Biochemist: The target is a helix-turn-helix transcriptional regulator from Micrococcaceae, and the binder is a nanobody.
Target sequence: MNQQSPRLWTPSDVEAFLGLSRDQVKRLRTSGDGPPFVKIGREVRYVPAKVQAWCLERQQASTKAAAR
Starting nanobody: EVQLLESGGGLVQPGGSLRLSCAASGRTSSRYLMGWFRQAPGKGREFVATIFWSPSITYYGDSVKGRFTISRDNSKNTAYLQMNSLRAEDTAVYYCAAPRVVVDSSGRAELESYWGQGTQVTVSS

This is the structural model for those sequences.
């Protein structure tokens, strides 16, 4: 069974995935409070699975706060 | 404000099936996550399943893997939870959640979640 390796996401892919503007995603990188990213040369890239895990972890944390 | 309308709960025998629906309406209905959580009496909320919009990817809690399937209908802005092979321990109030990411001016990310009022699922002989 052949599977293609998932491509890395660009900042634009993260913008679309999270429903955020370019400036908001940039602020997440600058603050360090956003999804993990890497730099390959001068370019920012994201591992899709890590962006998804970042969302799930925050969803579960928000659930604990709402349950109070 | 986002409003979530849950339906499909009820009484079912062990081994049976139910399909829950969650229709989202309001200003944030275009968010990329929809999910299900449940709460049994005397317990905290337990993660059941979540579905991402784009790409469409699903995750399940360990206790429901292989028995439950989450799906969505983008044209209706509705998520579904197909629950098969139900067991007594699945008895709970099931809550739909619709989170969104918000970013403040300092760059802090928060996940603001909207919740339905819940639908009771009871699995009993």
């Amino acid at each position: 069974m052949n599977q293609q390796s998932p491509r890395l996401w660009t900042p634009s892919d993260v913008e679309a995935f999270l429903g955020l503007s370019r400036d908001q995603v940039k602020r997440l990188r600058t603050s360090g409070d956003g999804p993990p990213f890497v730099k390959i040369g001068r370019e920012v890239r994201y591992v899709p699975a890590k962006v998804q895990a970042w969302c799930l972890e925050r969803q579960q944390a928000s659930t604990k706060a709402a349950a109070r | 404000e986002v409003q979530l309308l849950e339906s499909g709960g009820g009484l079912v025998q062990p081994g049976g099936s139910l399909r829950l629906s969650c229709a989202a309406s309001g200003r944030t209905s275009s968010r990329y996550l929809m999910g299900w959580f449940r709460q049994a009496p005397g317990k905290g909320r337990e993660f059941v399943a979540t579905i991402f919009w784009s790409p469409s990817i699903t995750y399940y809690g360990d206790s429901v893997k292989g028995r439950f399937t989450i799906s969505r209908d983008n044209s209706k802005n509705t998520a579904y939870l197909q629950m098969n092979s139900l067991r007594a321990e699945d008895t709970a109030v099931y809550y739909c959640a619709a989170p969104r990411v918000v970013v403040d001016s300092s760059g802090r990310a928060e996940l603001e979640s909207y919740w339905g009022q819940g639908t009771q699922v009871t699995v009993s002989s």
Structures and effects alike are computed, the effects being a structure prediction model's rating of each interface, and no experiment has confirmed any of them. The first candidate carries Pro99Ser, in CDR3, counting residues straight along the chain. What does it do?

Structural biologist: The modelled interface improves, so Pro99Ser stays and this candidate becomes the reference. Pro99 only grazes the target's Gln59, whereas Ser99 hydrogen-bonds to it. A likely reason is polarity: serine has a hydroxyl to offer glutamine, and proline's side chain has nothing comparable. Elsewhere, the binder's Phe47 now rests against the target's Gln60, and its Trp53 hydrogen-bonds to the backbone of the target's Phe17.

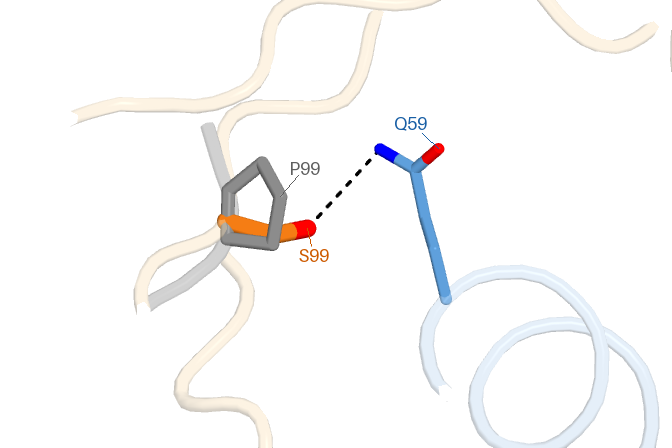
Close-up of Pro99Ser, with the old side chain in gray, the new one in orange and the target's Gln59 in blue. Throughout, dashed lines are the polar contacts of just the one model drawn; the discussion ignores those that don't recur across predictions.

Biochemist: The next candidate is Phe52Tyr/Ser113Asp, one replacement in CDR2 and one in CDR3. How does it compare?

Structural biologist: It underperforms the reference in silico and is dropped. The contacts don't show why. Tyr52 still lies against the target's Phe17, Gln52 and Cys55, and adds a hydrogen bond to the backbone of Gln52. Asp113 gains one to the target's Ser62. The only recorded loss is the binder's Leu111 coming away from Arg58. Extra hydrogen bonds evidently don't guarantee a better prediction, and the two replacements can't be judged separately.

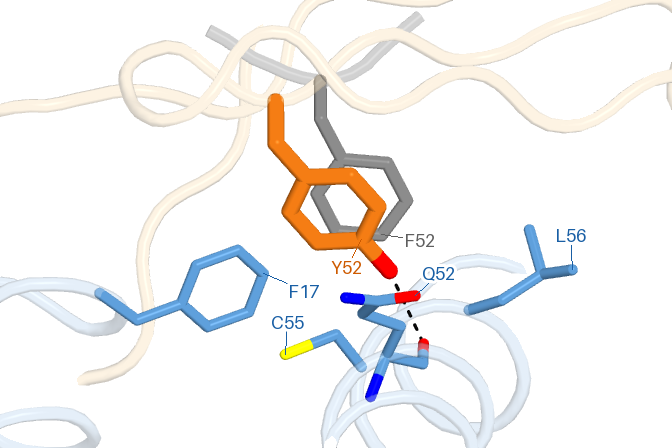
Close-up of Phe52Tyr with the target's Phe17, Gln52, Cys55 and Leu56.

Biochemist: What about Leu33Ala/Ala109Asp, in CDR1 and CDR3?

Structural biologist: That pair is computed to be strongly unfavorable, and the reference stands. In the reference, Leu33 sits against the target's Cys55 and Gln59. Ala109 rests on Trp54 while its backbone hydrogen-bonds to Asp33 and Arg58. With both replaced, the model no longer settles on a reliable way to dock the two chains. Perhaps alanine is too small at 33 and aspartate too large and charged at 109, but the pair doesn't show which matters more.

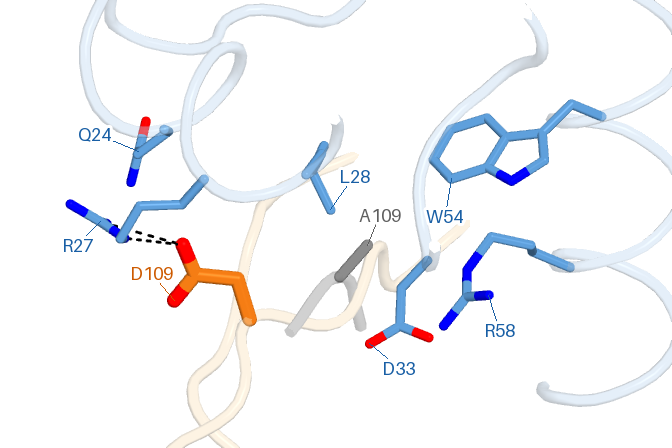
Close-up of Ala109Asp with the target's Gln24, Arg27, Leu28, Asp33, Trp54 and Arg58.

Biochemist: Next is Ser54Ala/Leu111Trp. Ser54 is in CDR2 and Leu111 in CDR3.

Structural biologist: The prediction hardly moves, so the reference is kept. Ser54 only brushes the target's Phe17, and Ala54 has no lasting contact. Leu111 lies on Arg58 and Gln59; Trp111 instead covers Trp54, Cys55 and Arg58. Around them, Ser99 settles on Gln59 and Val101 swaps Trp54 for Leu20, while Phe37 leaves Gln59 and Arg45 leaves Thr63. The gains and losses may simply offset each other.

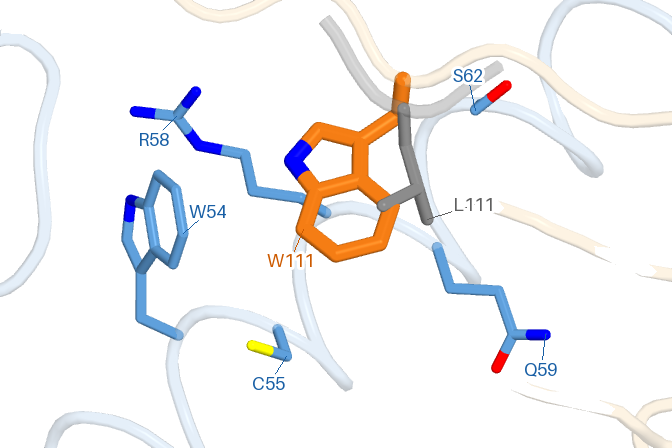
Close-up of Leu111Trp with the target's Trp54, Cys55, Arg58, Gln59 and Ser62.

Biochemist: And Ser54Thr on its own?

Structural biologist: It is predicted to be harmless but no help, and it isn't adopted. Thr54 skims the target's Phe17 just as Ser54 does. The one recorded change is that the binder's Ile57 now reaches Phe17. A side chain at the edge of the contact probably has little influence at this size.

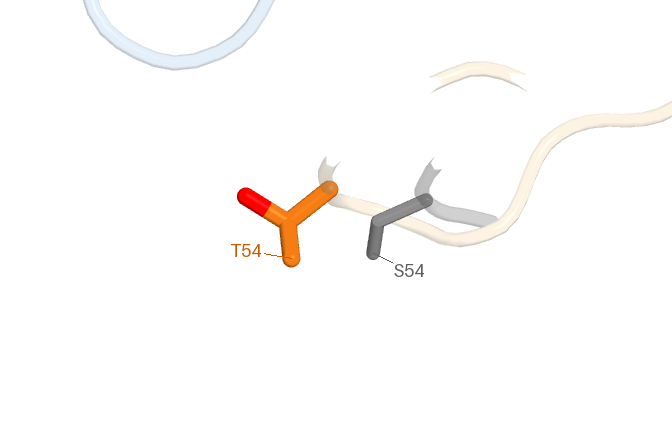
Close-up of Ser54Thr, where no target residue is close enough to be drawn.

Biochemist: Arg31Asn changes CDR1. What happens there?

Structural biologist: No real difference is predicted, and the reference keeps Arg31. That arginine hydrogen-bonds to the backbone of the target's Ala16. Asn31 does the same, adds a bond to the backbone of Phe17, and touches Leu18 and Gly19. Both side chains are polar, which fits their shared ability to bond with exposed backbone, yet the additional contacts bring no predicted gain.

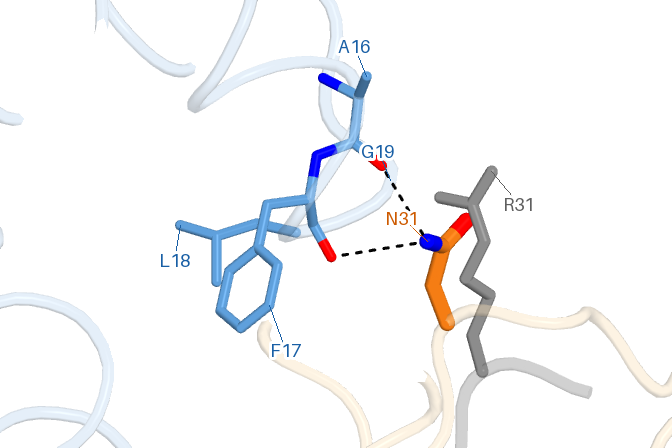
Close-up of Arg31Asn with the target's Ala16, Phe17, Leu18 and Gly19.

Biochemist: Now Arg31Phe/Phe52Asn, which puts an aromatic residue at 31 and removes one at 52.

Structural biologist: It comes out level with the reference, which is retained, but the pose shifts. Phe31 finds no stable partner. Asn52 keeps the target's Phe17, gives up Gln52 and Cys55, and hydrogen-bonds to the backbone of Ala16. Leu33 and Ile57 move onto Phe17, and Phe37 trades Thr63 for Leu56. Arg45 loses Thr63 and Phe47 loses Gln60. The new arrangement may make up for what is lost, so this result says little about either position in the original pose.

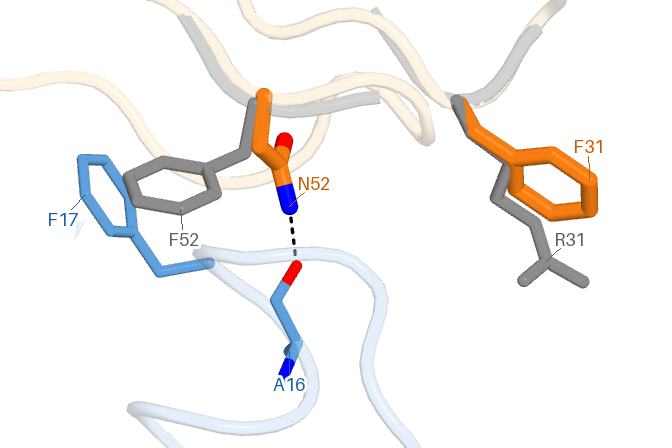
Close-up of Arg31Phe and Phe52Asn, the old binder laid onto the new pose, with the target's Ala16 and Phe17.

Biochemist: Leu111Val trims the CDR3 leucine. Does that matter?

Structural biologist: Barely, according to the model, and Leu111 stays. Val111 keeps hold of the target's Arg58 and exchanges Gln59 for Ser62. Ser99 now leans on Gln59, and Ile57 on Phe17. Valine is smaller but still hydrophobic, which may be enough here.

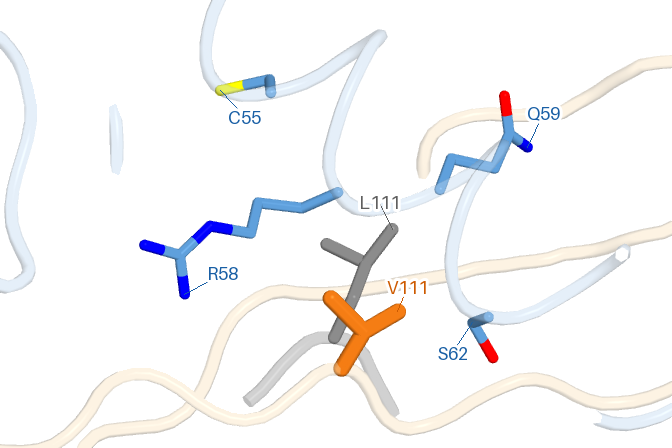
Close-up of Leu111Val with the target's Cys55, Arg58, Gln59 and Ser62.

Biochemist: The next candidate is Ile57Thr/Gly107Gln, in CDR2 and CDR3.

Structural biologist: The modelled interface deteriorates, so neither replacement is kept. Thr57 still rests on the target's Gln52 and gains a hydrogen bond to it. Gly107, however, gives up its backbone hydrogen bond to Ser31, and Gln107 lies against Arg27 instead. New contacts also appear from Pro55 to Trp9, Val101 to Leu18 and Ala109 to Leu28. The lost backbone bond is a plausible culprit, since glutamine brings bulk that glycine lacks, but the pairing leaves that unproven.

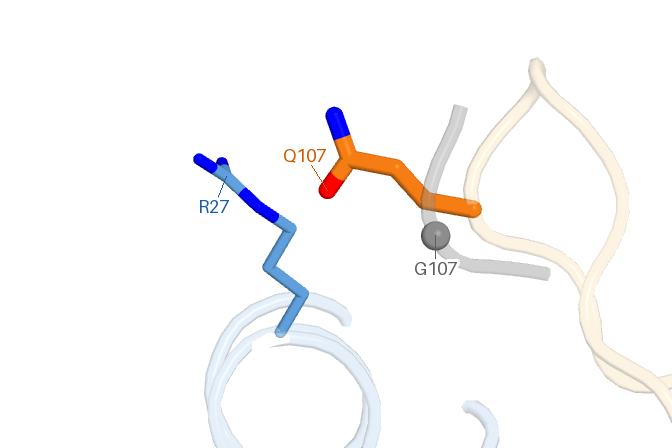
Close-up of Gly107Gln with the target's Arg27.

Biochemist: Then Thr50Val/Phe52Leu, both in CDR2.

Structural biologist: A predicted loss, and the reference is unchanged. Thr50 sits against the target's Leu56 and hydrogen-bonds to Gln59; Val50 merely grazes Gln52. Leu52 holds on to Phe17 but not to Gln52 or Cys55. Trp53 and Tyr59 lose their hydrogen bonds to the Phe17 backbone and to Gln52, and Phe37 leaves Thr63. New contacts from Ser99 to Gln59 and from Val101 to Leu18 and Leu20 don't compensate. Valine has no hydroxyl to replace threonine's, though the shares of the two replacements remain unknown.

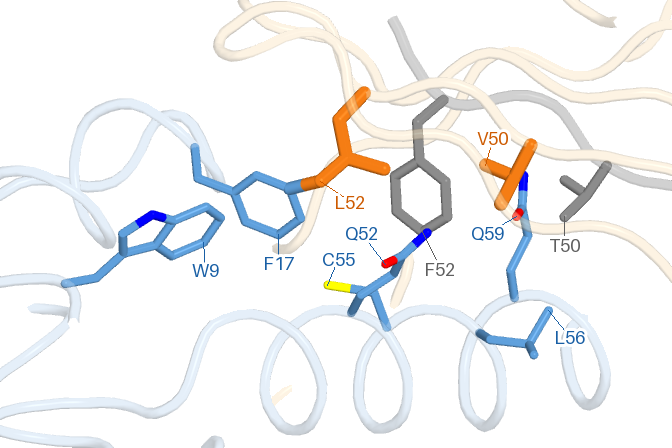
Close-up of Thr50Val and Phe52Leu with the target's Trp9, Phe17, Gln52, Cys55, Leu56 and Gln59.

Biochemist: Leu33Tyr/Ser54Ile returns to two positions already tried. What is the result?

Structural biologist: This candidate outperforms the reference in silico and replaces it, so Leu33Tyr and Ser54Ile join Pro99Ser. Tyr33 keeps the contacts with the target's Cys55 and Gln59 and adds a hydrogen bond to the backbone of Cys55. Ile54 makes no steady contact, while Ser99 now also rests against Gln59. Tyrosine's ring and hydroxyl offer a natural explanation, but Ser54Ile was never modelled alone, so the credit stays shared.

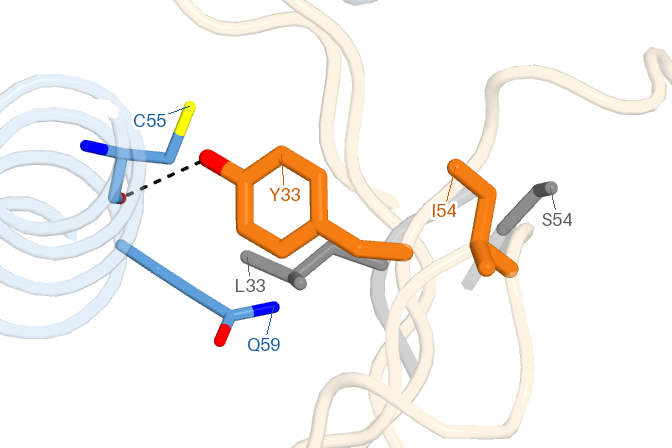
Close-up of Leu33Tyr and Ser54Ile with the target's Cys55 and Gln59.

Biochemist: From that new reference, Tyr33Arg/Arg108Leu replaces one residue in CDR1 and one in CDR3.

Structural biologist: It is predicted to be severely harmful and goes no further. Arg33 still lies on the target's Cys55 but loses Gln59 and the backbone hydrogen bond. Residue 108 is marginal either way: arginine skims Leu28 and Asp33, leucine only Asp33. Arg31 also drops its bond to the Ala16 backbone, Phe37 leaves Gln60 and Phe52 leaves Gln52, while Trp53 gains Ala16. Arginine has no aromatic ring to take tyrosine's place, which may contribute, though Arg108Leu could too.

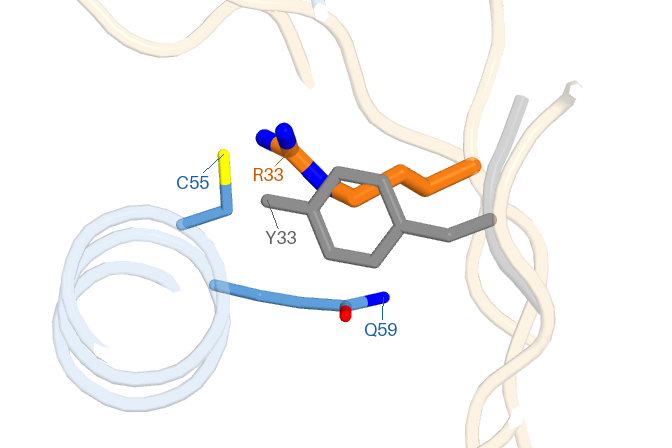
Close-up of Tyr33Arg with the target's Cys55 and Gln59.

Biochemist: How about Arg31Glu/Val101Ile, in CDR1 and CDR3?

Structural biologist: The pair is computed to be favorable, and both replacements enter the reference. Oddly, Glu31 gives up the hydrogen bond to the Ala16 backbone and only skims the target's Leu18 and Gly19. Ile101 rests on Trp54, as Val101 does. Isoleucine's slightly larger hydrophobic side chain might help beside that tryptophan, but the contacts don't settle the matter.

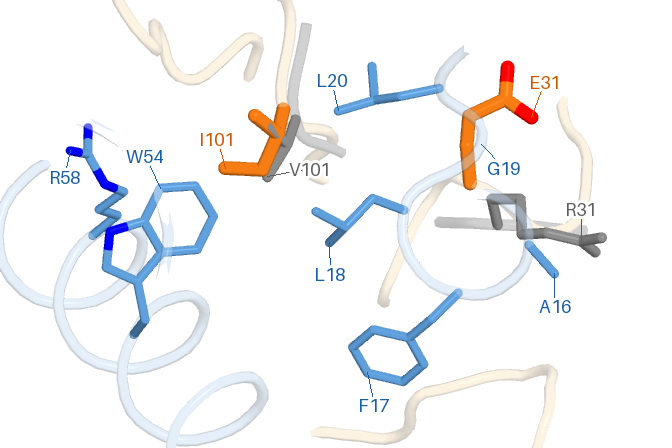
Close-up of Arg31Glu and Val101Ile with the target's Ala16, Phe17, Leu18, Gly19, Leu20, Trp54 and Arg58.

Biochemist: Thr28Ile/Asp104Thr comes next, again in CDR1 and CDR3.

Structural biologist: The model sees essentially no change, so the reference holds. Residue 28 has no steady contact before or after. Asp104's backbone hydrogen-bonds to the target's Arg27, and Thr104 loses that bond. It may therefore be worth little, unless Thr28Ile masks a cost.

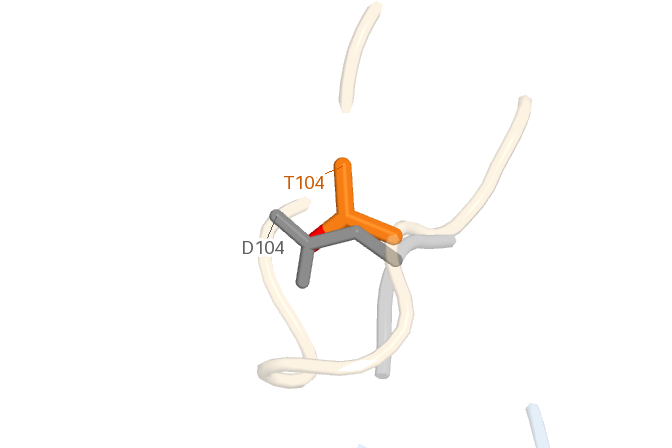
Close-up of Asp104Thr, where no target residue is close enough to be drawn.

Biochemist: Glu31Arg/Ser106Ala restores the original arginine at 31 and alters CDR3.

Structural biologist: The two are rated about equal, and the reference keeps Glu31 and Ser106. Arg31 recovers its hydrogen bond to the Ala16 backbone and its contact with Gly19, but Pro55 comes away from the target's Trp9 and Phe17. Ala106 skims Ser31 just as Ser106 does. Position 31 again appears tolerant, which fits its place at the rim of the contact.

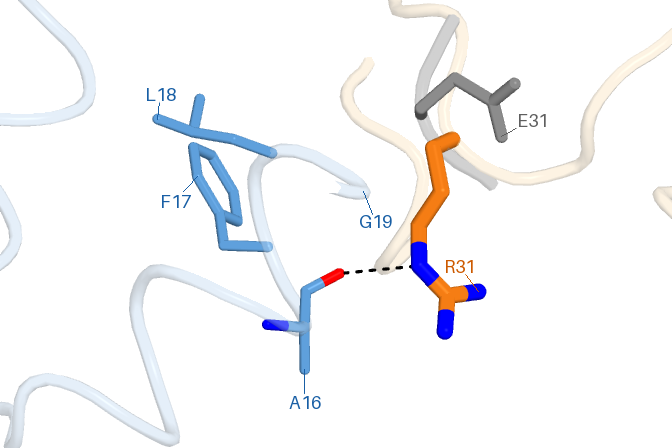
Close-up of Glu31Arg with the target's Ala16, Phe17, Leu18 and Gly19.

Biochemist: And Phe52Lys/Ala109Ile?

Structural biologist: A large predicted loss, leaving the reference in place. Phe52 covers the target's Phe17, Gln52, Cys55 and Leu56, and Ala109 has the role described earlier. With both replaced, the docking becomes unreliable again. Lysine swaps an aromatic side chain for a charged one, and isoleucine is bulkier than alanine; either could be responsible.

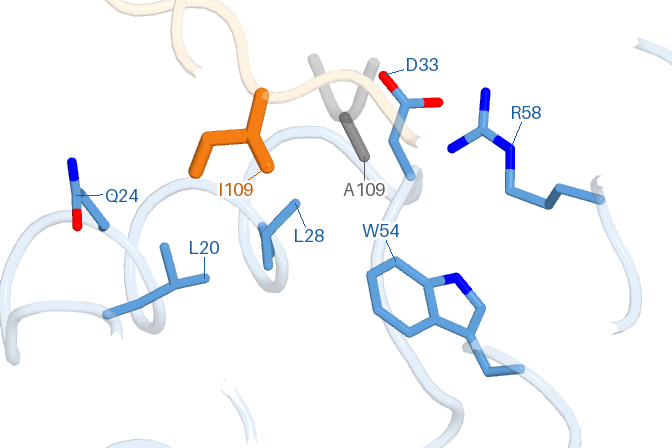
Close-up of Ala109Ile with the target's Leu20, Gln24, Leu28, Asp33, Trp54 and Arg58.

Biochemist: Which design is best overall, then?

Structural biologist: The one combining Arg31Glu, Leu33Tyr, Ser54Ile, Pro99Ser and Val101Ile. Its predicted advantage over the starting nanobody is large.
Final nanobody: EVQLLESGGGLVQPGGSLRLSCAASGRTSSEYYMGWFRQAPGKGREFVATIFWIPSITYYGDSVKGRFTISRDNSKNTAYLQMNSLRAEDTAVYYCAASRIVVDSSGRAELESYWGQGTQVTVSS

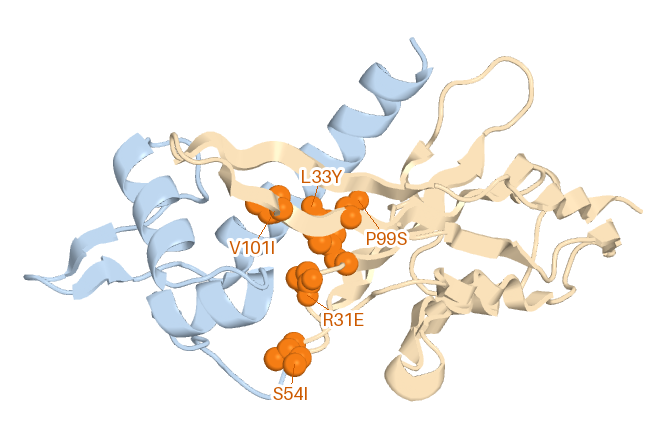
The whole final complex, with the target in pale blue, the binder in pale orange and the side chains that differ from the start as orange spheres.

Biochemist: What does this target want from a binder?

Structural biologist: The predictions favor a mostly hydrophobic surface with a few well-placed polar groups. Phe52 is central, lying over the target's Phe17, Gln52, Cys55 and Leu56. Leucine, tyrosine and lysine there all came in losing pairs, and asparagine held level only in a shifted pose, so keep phenylalanine. At 33, favor tyrosine for Cys55 and Gln59; alanine and arginine both appeared in heavy losses. Keep Thr50, which can both touch Leu56 and bond to Gln59.

In CDR3, Ser99 is the clearest lesson, since it was modelled alone: a small polar residue suits Gln59. Put a branched hydrophobic residue at 101 against Trp54, and keep Val103 against Leu20, Gln24 and Leu28, though 103 was never varied. Leave 109 as alanine and 107 as glycine, where larger residues accompanied losses. Position 111 accepts leucine, valine or probably tryptophan.

Positions 31 and 54 look forgiving, so they are poor places to expect large gains. Above all, avoid charge at 52, bulk at 109, and counting new hydrogen bonds as proof of a better interface.